Designing an antibody against a helical face of tubulin-specific chaperone A

A protein surface that mixes greasy side chains with charged ones poses an awkward problem. Covering the nonpolar parts releases water, but it can also strip water from nearby charges, which then need new partners. The helical site considered here, on tubulin-specific chaperone A from Trichonephila, was such a surface, with methionine, isoleucine and alanine set among acidic residues.

The target sequence was: MNQLIMTSKSPRRTPTPPPLPPCEQLQLNKAELSKMVTFRKHKLACIQELQAMPDHHPEDPFYARAAAELQEIEETIQIAVSDMTLPPPL

The starting binder was an antibody Fv: VH: QVQLQQSGAELVKPGASVKISCKASGYFFAVYYMNWVKQRPGKGLEWIGQIFPGNGKTNYNGKFKGKATLTADKSSSTAYMQFSSLTSEDSAVYFCARAFFGSDAGMKYWGQGTTLTVSS VL: DIQMTQTTSSLSASLGDRVSISCRASQDIRDSLNWYQQKPDGTVKLLIHYASILQSGVPSRFSGSGFGTDYSLTITNLEQEDIATYFCQQTKSFPYTFGAGTKLEIK

Predicted starting complex, target first:
Amino acid sequence: MNQLIMTSKSPRRTPTPPPLPPCEQLQLNKAELSKMVTFRKHKLACIQELQAMPDHHPEDPFYARAAAELQEIEETIQIAVSDMTLPPPL
Amino acid sequence: QVQLQQSGAELVKPGASVKISCKASGYFFAVYYMNWVKQRPGKGLEWIGQIFPGNGKTNYNGKFKGKATLTADKSSSTAYMQFSSLTSEDSAVYFCARAFFGSDAGMKYWGQGTTLTVSS
Amino acid sequence: DIQMTQTTSSLSASLGDRVSISCRASQDIRDSLNWYQQKPDGTVKLLIHYASILQSGVPSRFSGSGFGTDYSLTITNLEQEDIATYFCQQTKSFPYTFGAGTKLEIK
Repeated sequence: MNQLIMTSKSPRRTPTPPPLPPCEQLQLNKAELSKMVTFRKHKLACIQELQAMPDHHPEDPFYARAAAELQEIEETIQIAVSDMTLPPPL
Repeated sequence: QVQLQQSGAELVKPGASVKISCKASGYFFAVYYMNWVKQRPGKGLEWIGQIFPGNGKTNYNGKFKGKATLTADKSSSTAYMQFSSLTSEDSAVYFCARAFFGSDAGMKYWGQGTTLTVSS
Repeated sequence: DIQMTQTTSSLSASLGDRVSISCRASQDIRDSLNWYQQKPDGTVKLLIHYASILQSGVPSRFSGSGFGTDYSLTITNLEQEDIATYFCQQTKSFPYTFGAGTKLEIK
């Protein structure tokens, strides 16, 4: 009984997706990298504004969160650049 | 368009191992977490873990440590989940799902699911 | 682990009705809550990200609200296509956890 159910698979509308051509995949990856760089820029600005506040201290929860998010973005950008074998962003 | 295509249904015996695949297309595979989710009939969803394909970093639900192993192959844009020492409690539908950016993001794109049946 | 509680396991309503599905976290999750729809064929769709951000392609009759530990999904003007099971999920801390689901049926 369960064997018949096992062989009744989904229609072919879920086949293995074809890979993008290499140049199209590279363009998609470059567009994503550009978004990450834009996000990093604004996160850096946020951190600088928090640091400029009169009551700033390094253990401030807002600053600590922003710093952690910046670290994740920077690590991701490095991995993205390495994966594409492109030079690091200026 | 983002697509996640999972490997087909599996029927295996207790004690065996199985490896389920999730082929990704339409996005930068290396820089988004791929999550895995278990659903047993009549039960809710359980988060198994996630992998960052760019560097292989994983975060596991402790309930699945030692049971499930997550890997990714960037050259084929494919994520894998391997189970060992299968029991009937591992019978379920398994989903891969790509999150938004970040390890704590919601799962925007889902595979179609892979049914695993562990039966003597 | 953060437990997510959906006290209503199933809900029956009429076409055109307004329903709300509640989800309670065992601790503050700071809006790190997502809502998913699973259709009867098993397909899963993200409806709401970060408690209240409606995803593109999701009808505006869906909305999310709440804060802290108490969240809800509201569906207005119910349609036949809304027959599904609805899950909440927290992503504030590992392991990420789901509610048990609320099955919506239209009578």

All structures and effects described here were computed, and none was confirmed by experiment. Numbering runs sequentially along each chain and follows no antibody scheme. Residues marked heavy or light belong to the binder. Each round edited the reference, meaning the best design so far, and was judged against it.

Round 1 made the edit heavy Y27D in CDR-H1, where the tyrosine's backbone formed a hydrogen bond with target Q25. The variant ranked far worse, and the model could not place it reliably on the target. Aspartate offers the same backbone groups, so the ring may have mattered for holding the loop in shape, or the added charge may have been unwelcome.

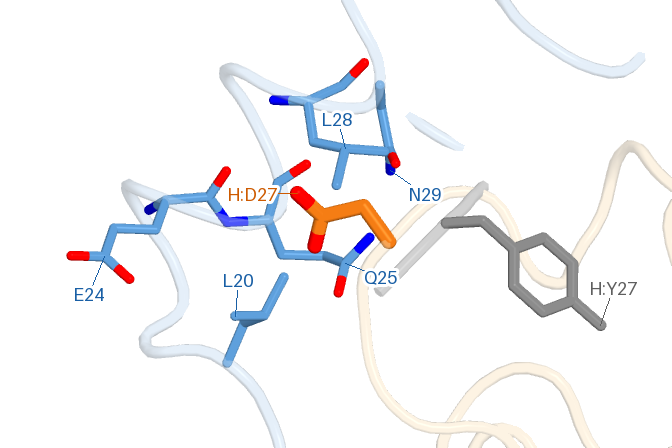
Heavy Y27D is overlaid on the reference pose near target Q25, L28 and N29, with the old side chain in gray, the new one in orange and the target's residues in blue. Here and below, any dashes link polar atoms that lie close in one sampled model; a bond that most other predictions lack is treated as absent in the text.

Round 2 combined heavy F28M/S103F. The phenylalanine, in CDR-H1, lay across target N29, E32, A80, D83 and M84, while the serine, in CDR-H3, hydrogen-bonded through its backbone to target E72. The predicted effect was negative. Methionine no longer reached target D83 or M84, and the new phenylalanine rested against target E69 and E72 without the hydrogen bond. The binder also shifted, losing the bond from heavy Y27 to target Q25. Either edit could have been responsible.

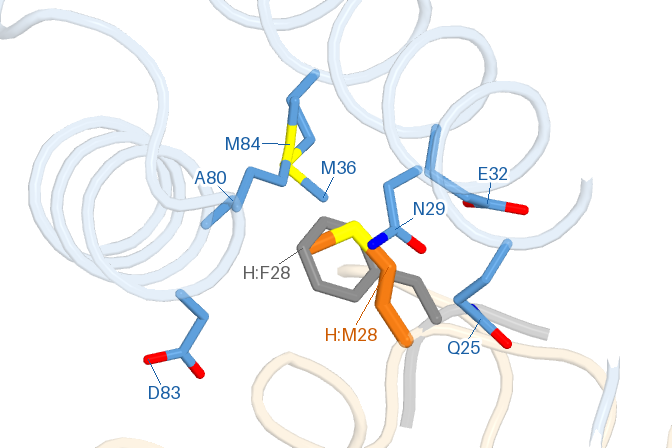
Heavy F28M is shown with target N29, E32, A80, D83 and M84.

Round 3 tested heavy F28M alone, replacing that same broadly packed ring. This too ranked worse. Methionine held only target N29 and A80, and as the pose moved, heavy F52 left target T76 and heavy S103 lost its bond to target E72. Methionine is hydrophobic but narrow and flexible, and it probably could not bridge the two target helices as a flat ring did.

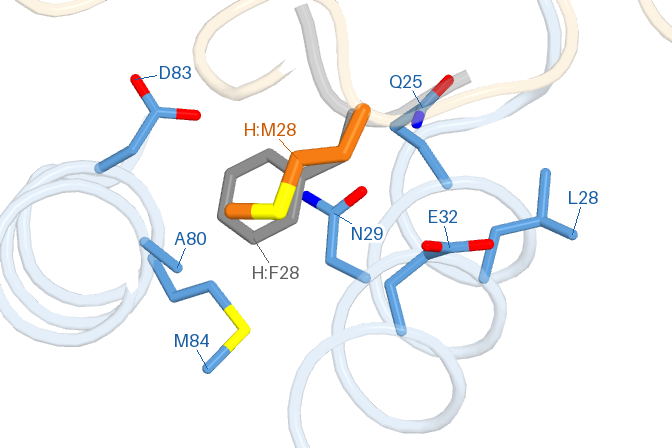
Heavy F28M is shown among target N29, E32, A80 and M84.

Round 4 introduced heavy A30L/F52L. The alanine, in CDR-H1, only grazed target D83, and the phenylalanine, in CDR-H2, sat on target T76 and I79. The calculation favored the pair, which became the reference. Heavy L30 now packed against target D83, and heavy L52 kept target I79. Heavy V31 moved from target T76 to I79, and a salt bridge from heavy K57 to target E75 appeared while one from heavy K74 to target D83 disappeared. The binder seemed to have settled more snugly around target I79, though this round could not divide the credit between the edits.

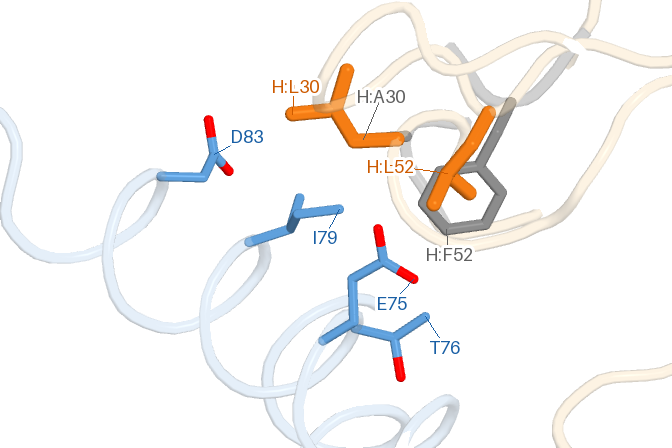
Heavy A30L/F52L is shown with target E75, T76, I79 and D83.

Round 5 paired heavy L30D with light R30Y. The leucine lay against target D83, and the arginine, in CDR-L1, against target P61. The variant was strongly disfavored and gave no trustworthy pose, so the reference stood. An aspartate beside target D83 would bring like charges together, a plausible cause, although the light-chain edit may have contributed.

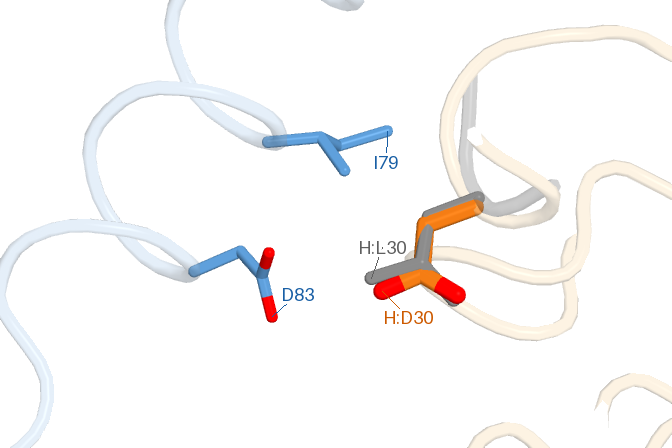
Heavy L30D is overlaid on the reference pose beside target I79 and D83.

Round 6 changed heavy V31A/Y33L, both in CDR-H1. The valine nestled among target M36, I79 and A80, whereas the tyrosine just brushed target E72 and E75. Together the edits were expected to hurt badly, and the position of the binder became uncertain. Both side chains had become smaller, which may have left a gap at the interface or loosened the loop.

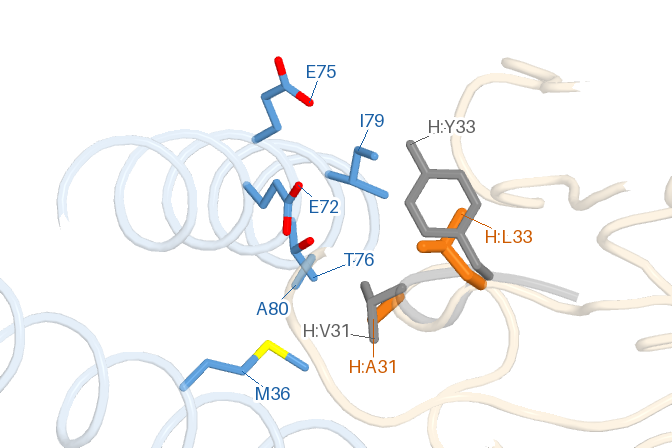
Heavy V31A/Y33L is shown with target M36, E72, E75, I79 and A80.

Round 7 made the single edit heavy V31S, at the valine that met target M36, I79 and A80. The predicted effect was strongly negative. Serine made only glancing contact with those residues and with target T76. A small polar side chain probably failed to fill this nonpolar hollow, and its hydroxyl would have found little there to replace water.

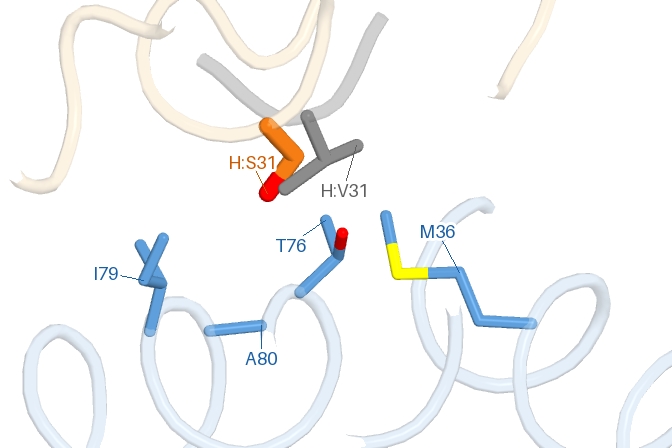
Heavy V31S is shown among target M36, T76, I79 and A80.

Round 8 tried heavy L30E, again replacing the leucine on target D83. It ranked far worse, with no dependable placement of the binder. Here the acid was the only change, so it was sufficient to cause the drop. Aspartate and glutamate at this position both fitted the idea of repulsion from target D83, which glutamate's extra length apparently did not relieve.

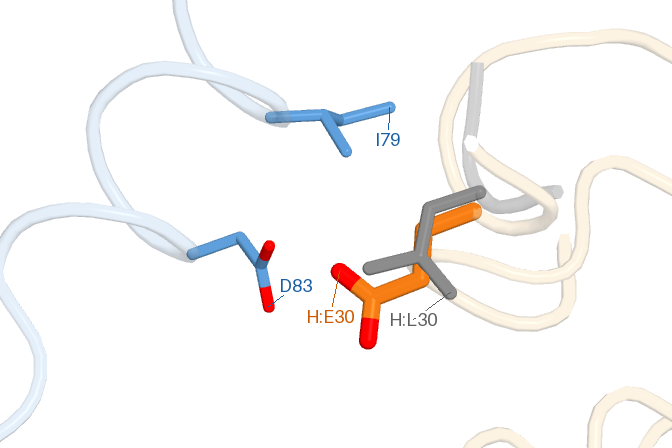
Heavy L30E is overlaid on the reference pose beside target I79 and D83.

Round 9 joined heavy L52M/F101S. The leucine touched target I79, and the phenylalanine, in CDR-H3, covered target M36, I73 and T76. The calculation disfavored the combination. Methionine still met target I79, and heavy V31 picked up target T76, but serine made no lasting contact. Uncovering the patch beneath the ring was the likelier cost, although neither edit was tested separately.

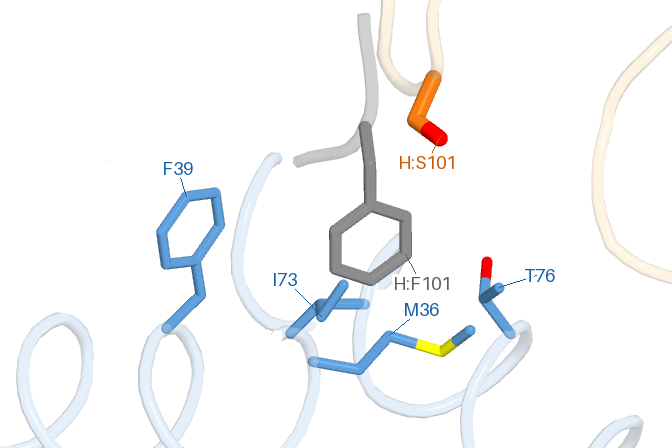
Heavy F101S is shown with target M36, F39, I73 and T76.

Round 10 examined heavy Y33S, at the tyrosine that skimmed target E72 and E75. The edit was expected to hurt. Serine had no consistent contact with the target, but so little was lost that the contacts hardly explained the result. The ring may have supported the neighboring loops, a role that leucine might also have filled poorly in round 6.

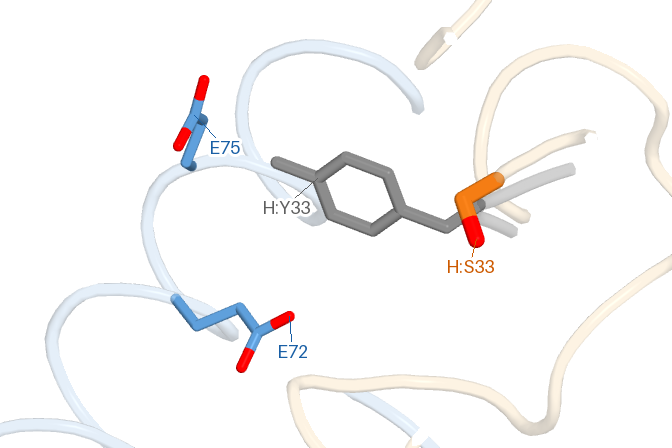
Heavy Y33S is shown near target E72 and E75.

Round 11 made heavy L52F, returning the leucine on target I79 to the original phenylalanine while keeping heavy L30. The variant ranked worse. The ring regained target T76, but the pose shifted. Heavy V31 slid from target I79 to T76, heavy F101 traded target M36 for E72, and the salt bridge from heavy K57 to target E75 broke. This isolated a benefit of leucine at heavy 52, probably because the bulkier ring kept its neighbors from seating well. Whether heavy A30L had also helped remained open.

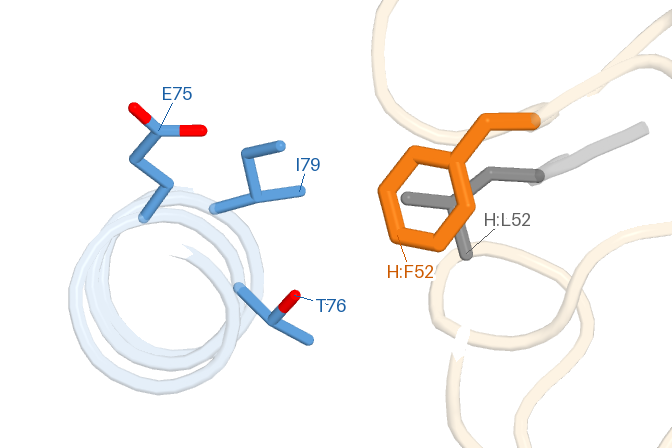
Heavy L52F is shown with target E75, T76 and I79.

Round 12 combined heavy V31F with light Y50Q. The valine occupied the hollow formed by target M36, I79 and A80, and the tyrosine, in CDR-L2, leaned on target R65. The predicted effect was large and negative. Phenylalanine spread over target E32, L33, M36, T76 and A80, while glutamine lost touch with the target. In the shifted pose heavy K23 met target T16 and the backbone of heavy F28 bonded to target E32, but neither heavy F31 nor heavy L52 held target I79. The ring may have been too large for the hollow, though the loss of the light-chain tyrosine could also have mattered.

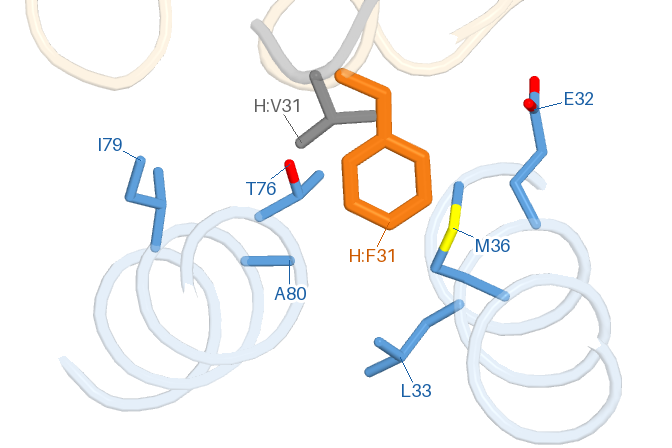
Heavy V31F is shown with target E32, L33, M36, T76, I79 and A80.

Round 13 paired heavy F28R with light R30H. The phenylalanine spanned target N29, E32, A80, D83 and M84, and the arginine touched target P61. The calculation strongly disfavored this variant and found no convincing pose. Arginine might in principle pair with the nearby acids, but like methionine it lacks a broad hydrophobic ring. That was a possible cause, with the share of the light-chain edit unknown.

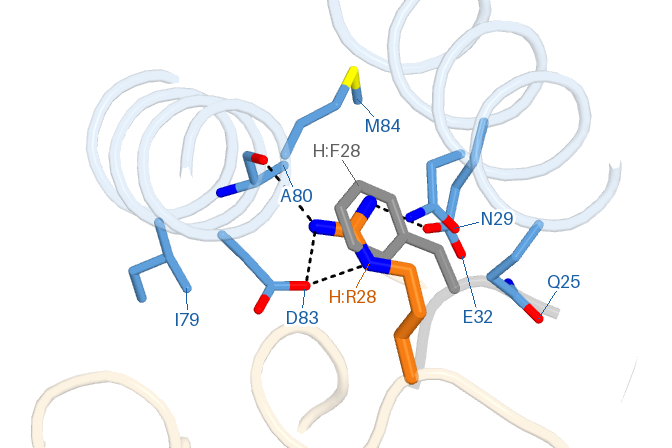
Heavy F28R is shown with target N29, E32, A80, D83 and M84.

Round 14 tested heavy L52V, shortening the side chain that rested on target I79. It ranked worse than the reference. Valine scarcely reached the isoleucine, the pose moved, and heavy V31 gained target T76. Taken with the phenylalanine result, this suggested a narrow size preference, with leucine long enough to make contact and small enough to avoid crowding.

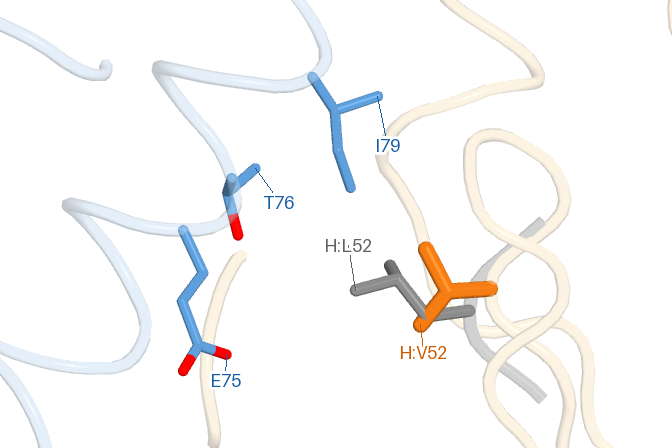
Heavy L52V is shown with target E75, T76 and I79.

Round 15 introduced heavy L30Y/F101W. The leucine packed against target D83, and the phenylalanine against target M36, I73 and T76. The predicted effect was about neutral, and the reference was kept. Tyrosine reached target I79 as well as D83. Tryptophan left target M36, covered F39, E72, I73 and T76, and hydrogen-bonded to T76. Heavy V31 also gained target T76, and heavy L52 gained target E75. The wider contact brought no net advantage, so either both positions tolerated larger rings or a gain at one offset a loss at the other.

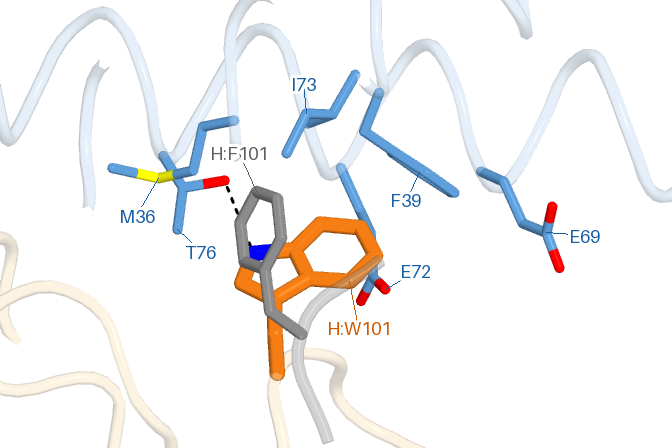
Heavy F101W is shown with target M36, F39, E72, I73 and T76.

Round 16 made heavy D104K in CDR-H3, where the aspartate lay at the margin of the interface, in faint contact with target R65. The variant ranked better and became the reference. Lysine made no persistent contact with the target, so direct contacts did not account for the gain. Swapping a negative charge for a positive one may have suited the acidic stretch around target E69, E72 and E75 at longer range, despite the nearby arginine.

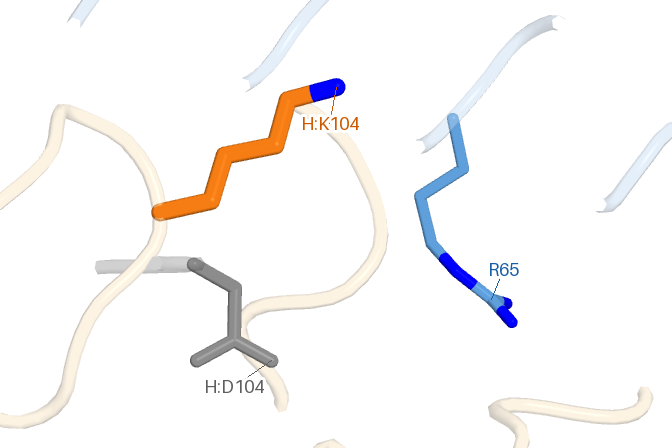
Heavy D104K is shown near target R65.

The best design overall carried heavy A30L/F52L/D104K. It ranked far better than the start, although its predicted interface was only moderately confident.

Its sequence was: VH: QVQLQQSGAELVKPGASVKISCKASGYFFLVYYMNWVKQRPGKGLEWIGQILPGNGKTNYNGKFKGKATLTADKSSSTAYMQFSSLTSEDSAVYFCARAFFGSKAGMKYWGQGTTLTVSS VL: DIQMTQTTSSLSASLGDRVSISCRASQDIRDSLNWYQQKPDGTVKLLIHYASILQSGVPSRFSGSGFGTDYSLTITNLEQEDIATYFCQQTKSFPYTFGAGTKLEIK

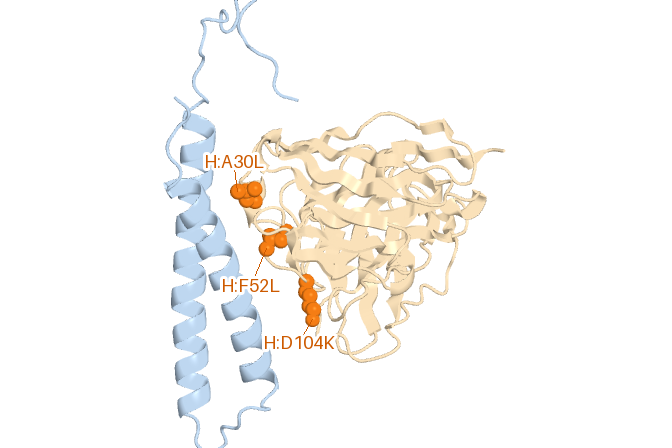
The final complex is shown with the target in pale blue, the binder in pale orange and the side chains that differ from the start as orange spheres.

The predictions favored a binder whose heavy chain covered the nonpolar strip of target M36, I73, I79, A80 and M84 with side chains of matching shape. They preferred a flat aromatic ring at heavy 28, valine in the hollow at heavy 31, and leucine at heavy 52 against target I79. An aromatic at heavy 101 and an uncharged, fairly large residue at heavy 30 also appeared suitable, on less direct evidence. The tyrosines at heavy 27 and 33 were worth keeping even though their rings showed little direct contact.

Around this core, the favored design met the target's acids with polar partners: heavy Y32 with target E32, heavy S103 with target E72, and heavy N55 and K57 with target E75. Lysine was preferred to aspartate at heavy 104. The light chain added little, and light R30 remained close to the like charge of target R65. The calculations argued against acids at heavy 27 or 30, against shrinking heavy 31 or 33, and against adding bulk merely to touch more of the target.